# Refining a nanobody against a bacterial resolvase domain

The starting design is a 121-residue nanobody that sits against a helix and a neighbouring strand of its target, a bacterial resolvase domain.

Target sequence: MARIGYARVSSVGQSLGTQIAKLAACDKIYQETQSGTTAKRPQLAACLEYLREGDTLVVTRLDRLARSTYHLCQIAAELTRKQVDLHVLDQQINTHDATGRLVFHMLGAIAQFETELRAERQMDGIRLGSRLWET

Starting nanobody: QVQLVESGGGLVQAGGSLRLSCAASGFIFSTAYFHWYRQAPGKEREWVAAIDTGGGGTHYADSVKGRFTISRDNAKNTVYLQMNSLKPEDTAVYYCNVAALEDDGTYDIYWGQGTQVTVSA

Predicted starting complex, target first:
């Protein structure tokens, strides 16, 4: 059962070193420097592929893992499907305990509900003040 | 083979100073991040200090800020922890920890054996 860290910064610098330090108790750390010119996250994809049942994904904060609630819930669904735990160090979220699992499942339920509401509004032709259907 | 060898631990009276050293080999020193951790009897291991690859980025736990200084000497492949104004609560085994950059862009984590620091009242 491995603890696998994931770190992300927008530029090379002090923020990566701080995240690495907090994740240094992990067995391995995947890291990305995400520039303003690309939104792709190949190291996150490699990290998720590397994770096996019973492993724990460790991040310092949720915003290192996901840019939006929707994206967070997609990752949560994948981790749940793979039976991989999540530990968010600075936000005290740990799915090894029942409270952490409840919080994580609630995030998934909220995202599914929002997805269903978007589908209903599109079917009815209702306008909600936003034209950006993909956001 | 990756090796981290700590030294410089010992017994010191409160208010005293010690300098720990971590001699490193088996990986590219200049691209590695180094950390000091400590573990007191009956407690979980805790992070103490971190130093970035260039040596300019240093970070400290609140409990040691202003008293401890981490540094690195790339020519000697050695990391240091200067510990001043030592308190009895600093008593612990101190571990050197490295995040060593691999060819695939990930960091592998290695630990030293630890060195005992005991601070008497």
């Amino acid at each position: 059962m491995a603890r696998i860290g994931y770190a992300r910064v927008s530029s090379v610098g002090q923020s990566l070193g701080t995240q690495i330090a907090k994740l240094a108790a992990c067995d391995k750390i995947y890291q990305e420097t995400q520039s303003g010119t690309t939104a792709k996250r190949p190291q996150l994809a490699a990290c998720l592929e590397y994770l096996r049942e019973g492993d724990t994904l460790v991040v310092t904060r949720l915003d290192r893992l996901a840019r939006s609630t929707y994206h967070l819930c997609q990752i949560a669904a994948e981790l749940t499907r793979k039976q991989v735990d999540l530990h968010v160090l600075d936000q005290q979220i740990n799915t090894h305990d029942a409270t952490g699992r409840l919080v994580f499942h609630m995030l998934g339920a909220i995202a599914q509900f929002e997805t269903e509401l978007r589908a209903e509004r599109q079917m009815d032709g209702i306008r909600l003040g936003s034209r950006l259907w993909e956001t | 083979q990756v090796q981290l060898v700590e030294s410089g631990g010992g017994l010191v009276q409160a208010g005293g100073s010690l300098r720990l050293s971590c001699a490193a080999s088996g990986f590219i020193f200049s691209t590695a991040y180094f950390h000091w951790y400590r573990q007191a009897p009956g407690k979980e291991r805790e992070w103490v200090a971190a130093i970035d690859t260039g040596g300019g980025g240093t970070h400290y736990a609140d409990s040691v800020k202003g008293r401890f200084t981490i540094s690195r000497d790339n020519a000697k492949n050695t990391v240091y922890l200067q510990m001043n104004s030592l308190k009895p609560e600093d008593t612990a085994v101190y571990y050197c920890n490295v995040a060593a950059l691999e060819d695939d862009g990930t960091y592998d984590i290695y630990w030293g054996q630890g060195t005992q620091v005991t601070v008497s009242a």

All structures and changes in binding here are computed predictions, not measurements. Residues are numbered sequentially along each chain, without an antibody numbering scheme.

On the target helix, G17, I20, A21 and A24 form a patch covered by the binder's Y33, H35, Y37 and W47, while binder Y37 and N97 hydrogen-bond to the helix backbone. The binder's CDR3 loop follows the strand: Y107 pairs with the backbone of target I29, G105 hydrogen-bonds to target Q31, and T106 and D108 engage target K28. Binder I109 lies between helix and strand.

Each step alters the template, meaning the best design so far, and is compared with it.

## Step 1: H35T and D52I

If H35T and D52I are applied, predicted binding falls sharply. In the template, binder H35 rests against target I20, A21 and A24, while D52 in CDR2 only grazes target G17. The variant cannot be placed reliably on the target. Threonine may be too short to cover the helix, but the two effects cannot be separated. The template stands.

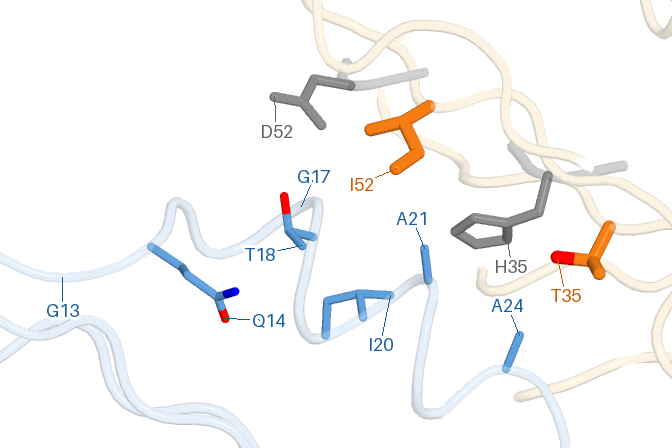
H35T and D52I near target G13, Q14, G17, T18, I20, A21 and A24, with old side chains gray, new ones orange and target residues blue. Throughout, dashed lines are the polar contacts of just the one model drawn; some don't hold up in repeat predictions, and the text doesn't count them.

## Step 2: I28T and Y107F

Once I28T and Y107F are introduced, the binder is predicted to bind more tightly. Binder position 28, in CDR1, makes no lasting contact in either form. F107 keeps tyrosine's backbone pairing and its packing against target I20 and Q31, and adds packing against I29. A less polar ring may suit these isoleucines, although I28T could also contribute. Both substitutions enter the template.

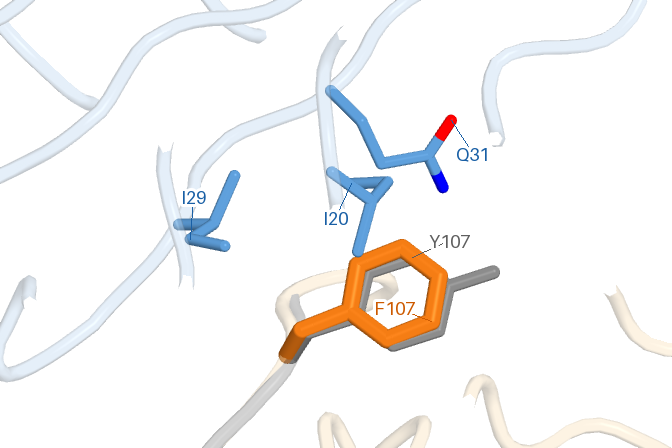
Y107F beside target I20, I29 and Q31.

## Step 3: T53P

With T53P in place, the binder plausibly binds about as well as before, according to the model. Neither residue at this CDR2 position holds a contact with the target, which may explain why rigid proline is tolerated. The template keeps T53.

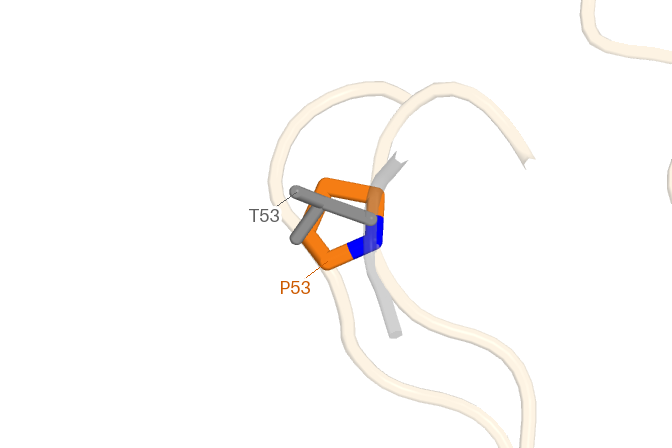
T53P, with no target residue near enough to draw.

## Step 4: A99L and I109W

The pair A99L and I109W counts as a heavy loss for predicted binding. In CDR3, A99 just brushes target I20, whereas I109 fits against target A24, C26, D27 and I29. Both replacements are larger, so crowding may be why no dependable complex emerges. Neither is kept.

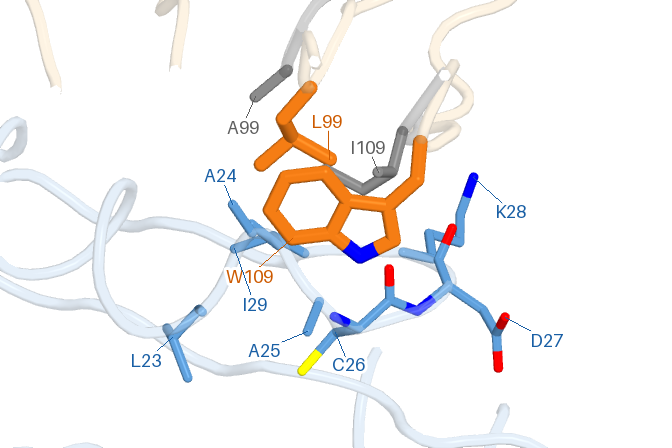
I109W and A99L laid onto the template's pose, near target L23, A24, A25, C26, D27, K28 and I29.

## Step 5: D52S and F107N

If D52S and F107N are made, binding is expected to drop steeply. In this template, binder D52 hydrogen-bonds to target S15, and F107 covers target I20, I29 and Q31. The variant's placement is uncertain. Small, polar asparagine is probably a poor partner for the isoleucines, though serine may also forfeit the hydrogen bond. The template is unchanged.

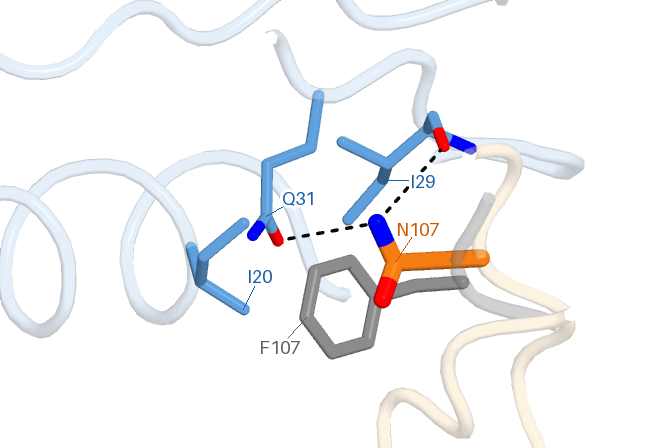
F107N beside target I20, I29 and Q31.

## Step 6: A99R and F107M

Once A99R and F107M are introduced, the modelled binder holds far more loosely, with no convincing position on the target. Arginine brings bulk and charge near the nonpolar target I20, while methionine replaces the flat ring against that same residue with a flexible chain. Either could be responsible, and both are discarded.

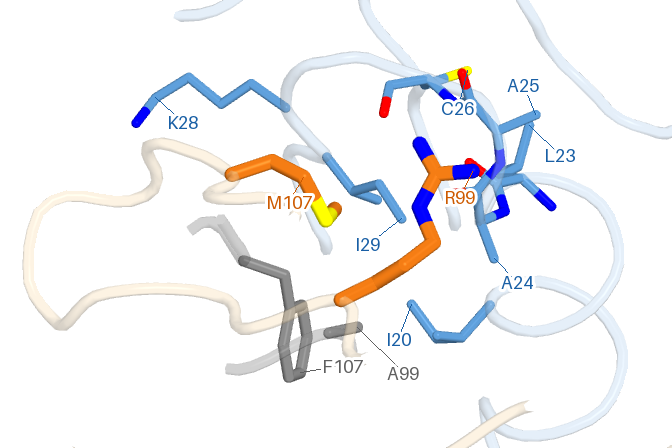
F107M and A99R laid onto the template's pose, near target I20, L23, A24, A25, C26, K28 and I29.

## Step 7: I109G

With I109G in place, the prediction points to much poorer binding. Glycine removes the side chain that spans target A24, C26, D27 and I29, and no reliable arrangement remains. This lone substitution suggests that the packing is an anchor, although added backbone flexibility may also matter. I109 stays.

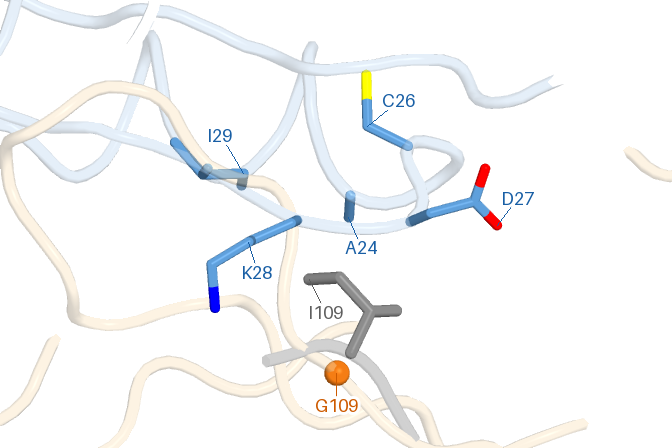
I109G laid onto the template's pose, near target A24, C26, D27, K28 and I29.

## Step 8: N97G

N97G rates as a major setback for computed binding. Binder N97, at the base of CDR3, hydrogen-bonds to the backbone of target A24. Glycine has no side-chain amide to offer, and the variant has no well-defined bound position. The asparagine may both secure the helix end and support the loop, and it is retained.

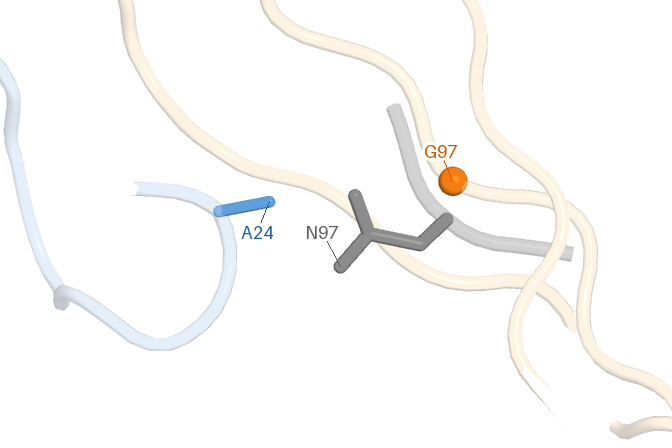
N97G beside target A24.

## Step 9: H35D

If H35D is applied, predicted binding declines greatly. Binder H35 now lies against target A21 and A24, and the aspartate variant cannot be positioned with confidence. A likely reason is that alanines offer nothing to compensate for burying a negative charge. The template keeps H35.

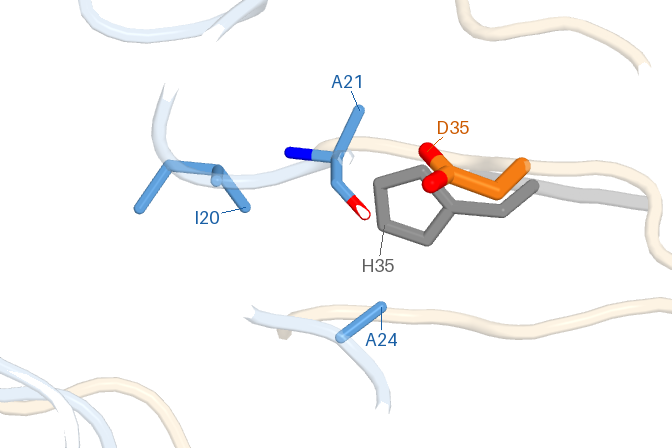
H35D beside target I20, A21 and A24.

## Step 10: H35F and F107L

Once H35F and F107L are made, the binder is expected to bind more loosely. F35 covers target G17, I20 and A21 but leaves A24, while L107 keeps the contacts of F107. Binder Y33 gains packing with target L16, and binder W47 with target T18 and A21. However, the hydrogen bonds from binder N97 and G105 disappear, and I109 loses target D27. Extra helix packing apparently fails to repay these losses, and the pair is dropped.

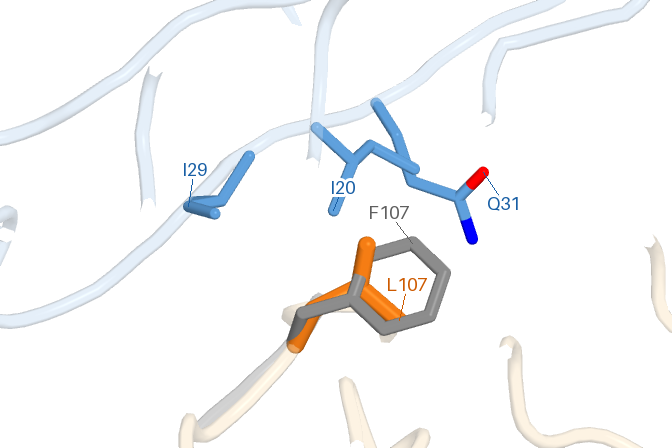
F107L beside target I20, I29 and Q31.

## Step 11: A32G and F34M

With A32G and F34M in place, the model suggests better binding. Neither CDR1 position touches the target consistently, before or after, so contacts do not explain the gain. The positions flank binder Y33 and may adjust how the loop sits. Both substitutions join the template.

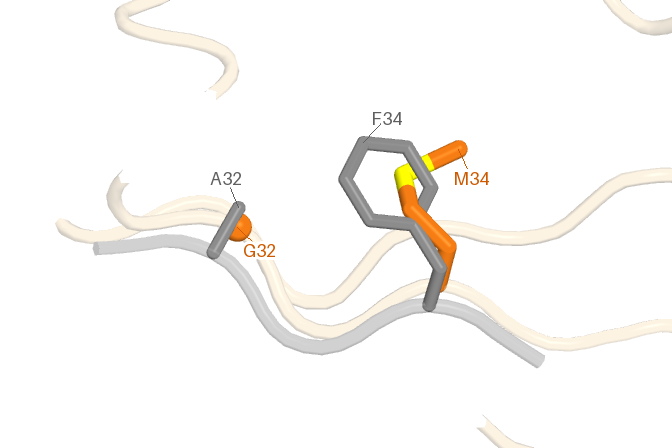
A32G and F34M, with no target residue near enough to draw.

## Step 12: G105R and F107Y

Together, G105R and F107Y count as neutral for predicted binding. R105 retains a backbone hydrogen bond to target Q31 and reaches target Q43. Y107 preserves the ring's contacts and adds its own hydrogen bond to Q31. Binder T106 loses its bond to target K28, perhaps cancelling these gains. The template stays as it is.

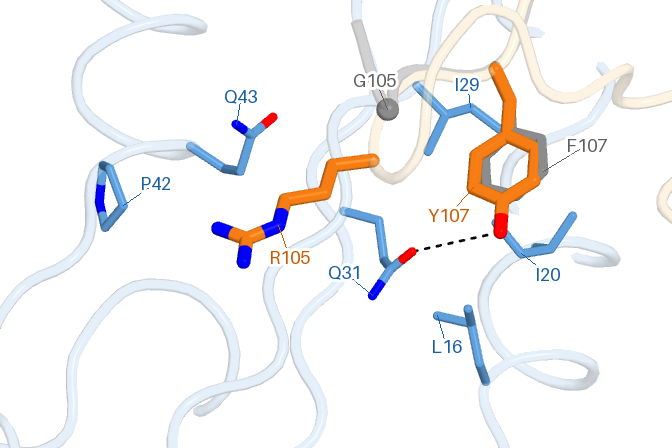
F107Y and G105R near target L16, I20, I29, Q31, P42 and Q43.

## Step 13: E102Q

If E102Q is applied, predicted binding rises. This substitution removes a negative charge from CDR3 with little change in size. Neither residue makes a persistent target contact, so the cause is unclear. Q102 is carried forward.

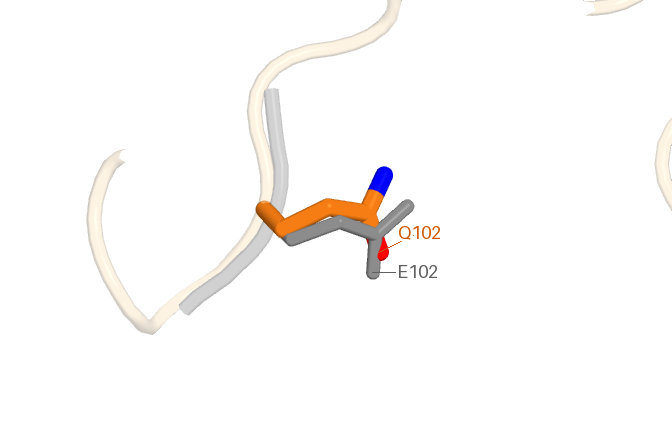
E102Q, with no target residue near enough to draw.

## Step 14: G105R

Once G105R is introduced alone, modelled binding is looser. Arginine again keeps a backbone bond to target Q31 and touches Q43, and binder D104 gains a backbone hydrogen bond to Q31. The bond from binder T106 to target K28 is again lost. That loss may count, but it also occurs in the neutral step 12, where Y107 or E102 may alter the balance. G105 stays.

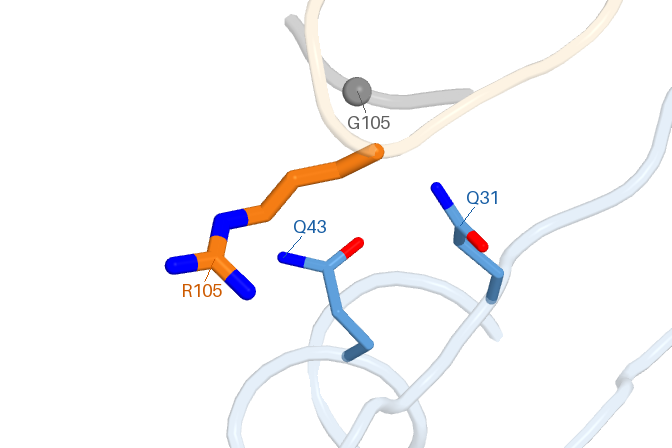
G105R beside target Q31 and Q43.

## Step 15: Y33R and D104E

Y33R with D104E amounts to a large loss in predicted binding. Binder R33 keeps target I20 but gives up G17, where a flat ring probably fits better. Binder E104 trades glancing contacts with target K28 and Q43 for packing against target T33. The binder framework gains contacts with target K22 and A25, but CDR3 loses hydrogen bonds to target Q31 and K28 and packing against Y30. The grip on the strand seems to slip, though neither substitution can be singled out. Neither is kept.

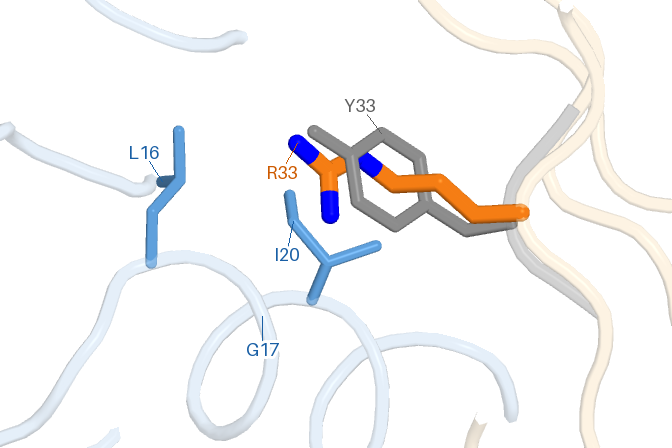
Y33R beside target L16, G17 and I20.

## The resulting design

The best design is the template from step 13, which carries I28T, A32G, F34M, E102Q and Y107F. It is predicted to bind far better than the start, and its interface is modelled with confidence.

Final nanobody: QVQLVESGGGLVQAGGSLRLSCAASGFTFSTGYMHWYRQAPGKEREWVAAIDTGGGGTHYADSVKGRFTISRDNAKNTVYLQMNSLKPEDTAVYYCNVAALQDDGTFDIYWGQGTQVTVSA

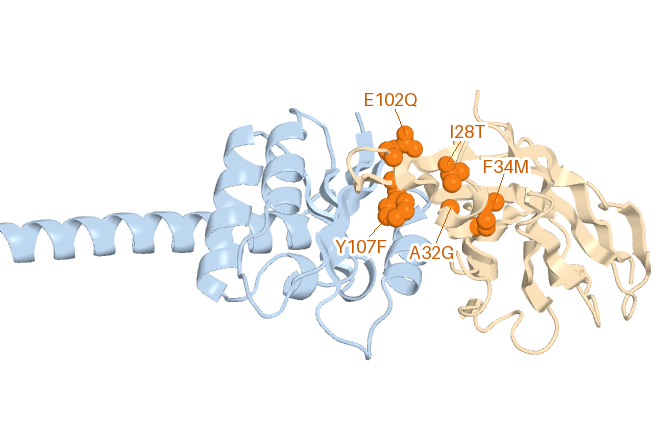
The whole final complex, with the target pale blue, the binder pale orange and side chains that differ from the start as orange spheres.

## What this target wants from a binder

Over the target helix, the predictions favor flat side chains, binder Y33 and H35, with Y37 and N97 supplying hydrogen bonds to the target backbone. Along the strand, they favor an aromatic ring at binder position 107 and a medium-sized hydrophobic residue, isoleucine, at 109. Phenylalanine serves at 107, although no step isolates it from tyrosine. Binder G105 bonds to target Q31, while T106 and D108 meet target K28 with a hydrogen bond and a salt bridge.

The predictions disfavor aspartate at binder position 35, glycine at 97 or 109, and arginine alone at 105. Bulk at 99 or 109, nonaromatic residues at 107 and arginine at 33 also look unfavorable, but appear only in pairs. Overall, they favor preserving the central contacts and exploring nearby loop positions, since four of the five retained substitutions make no lasting contact with the target.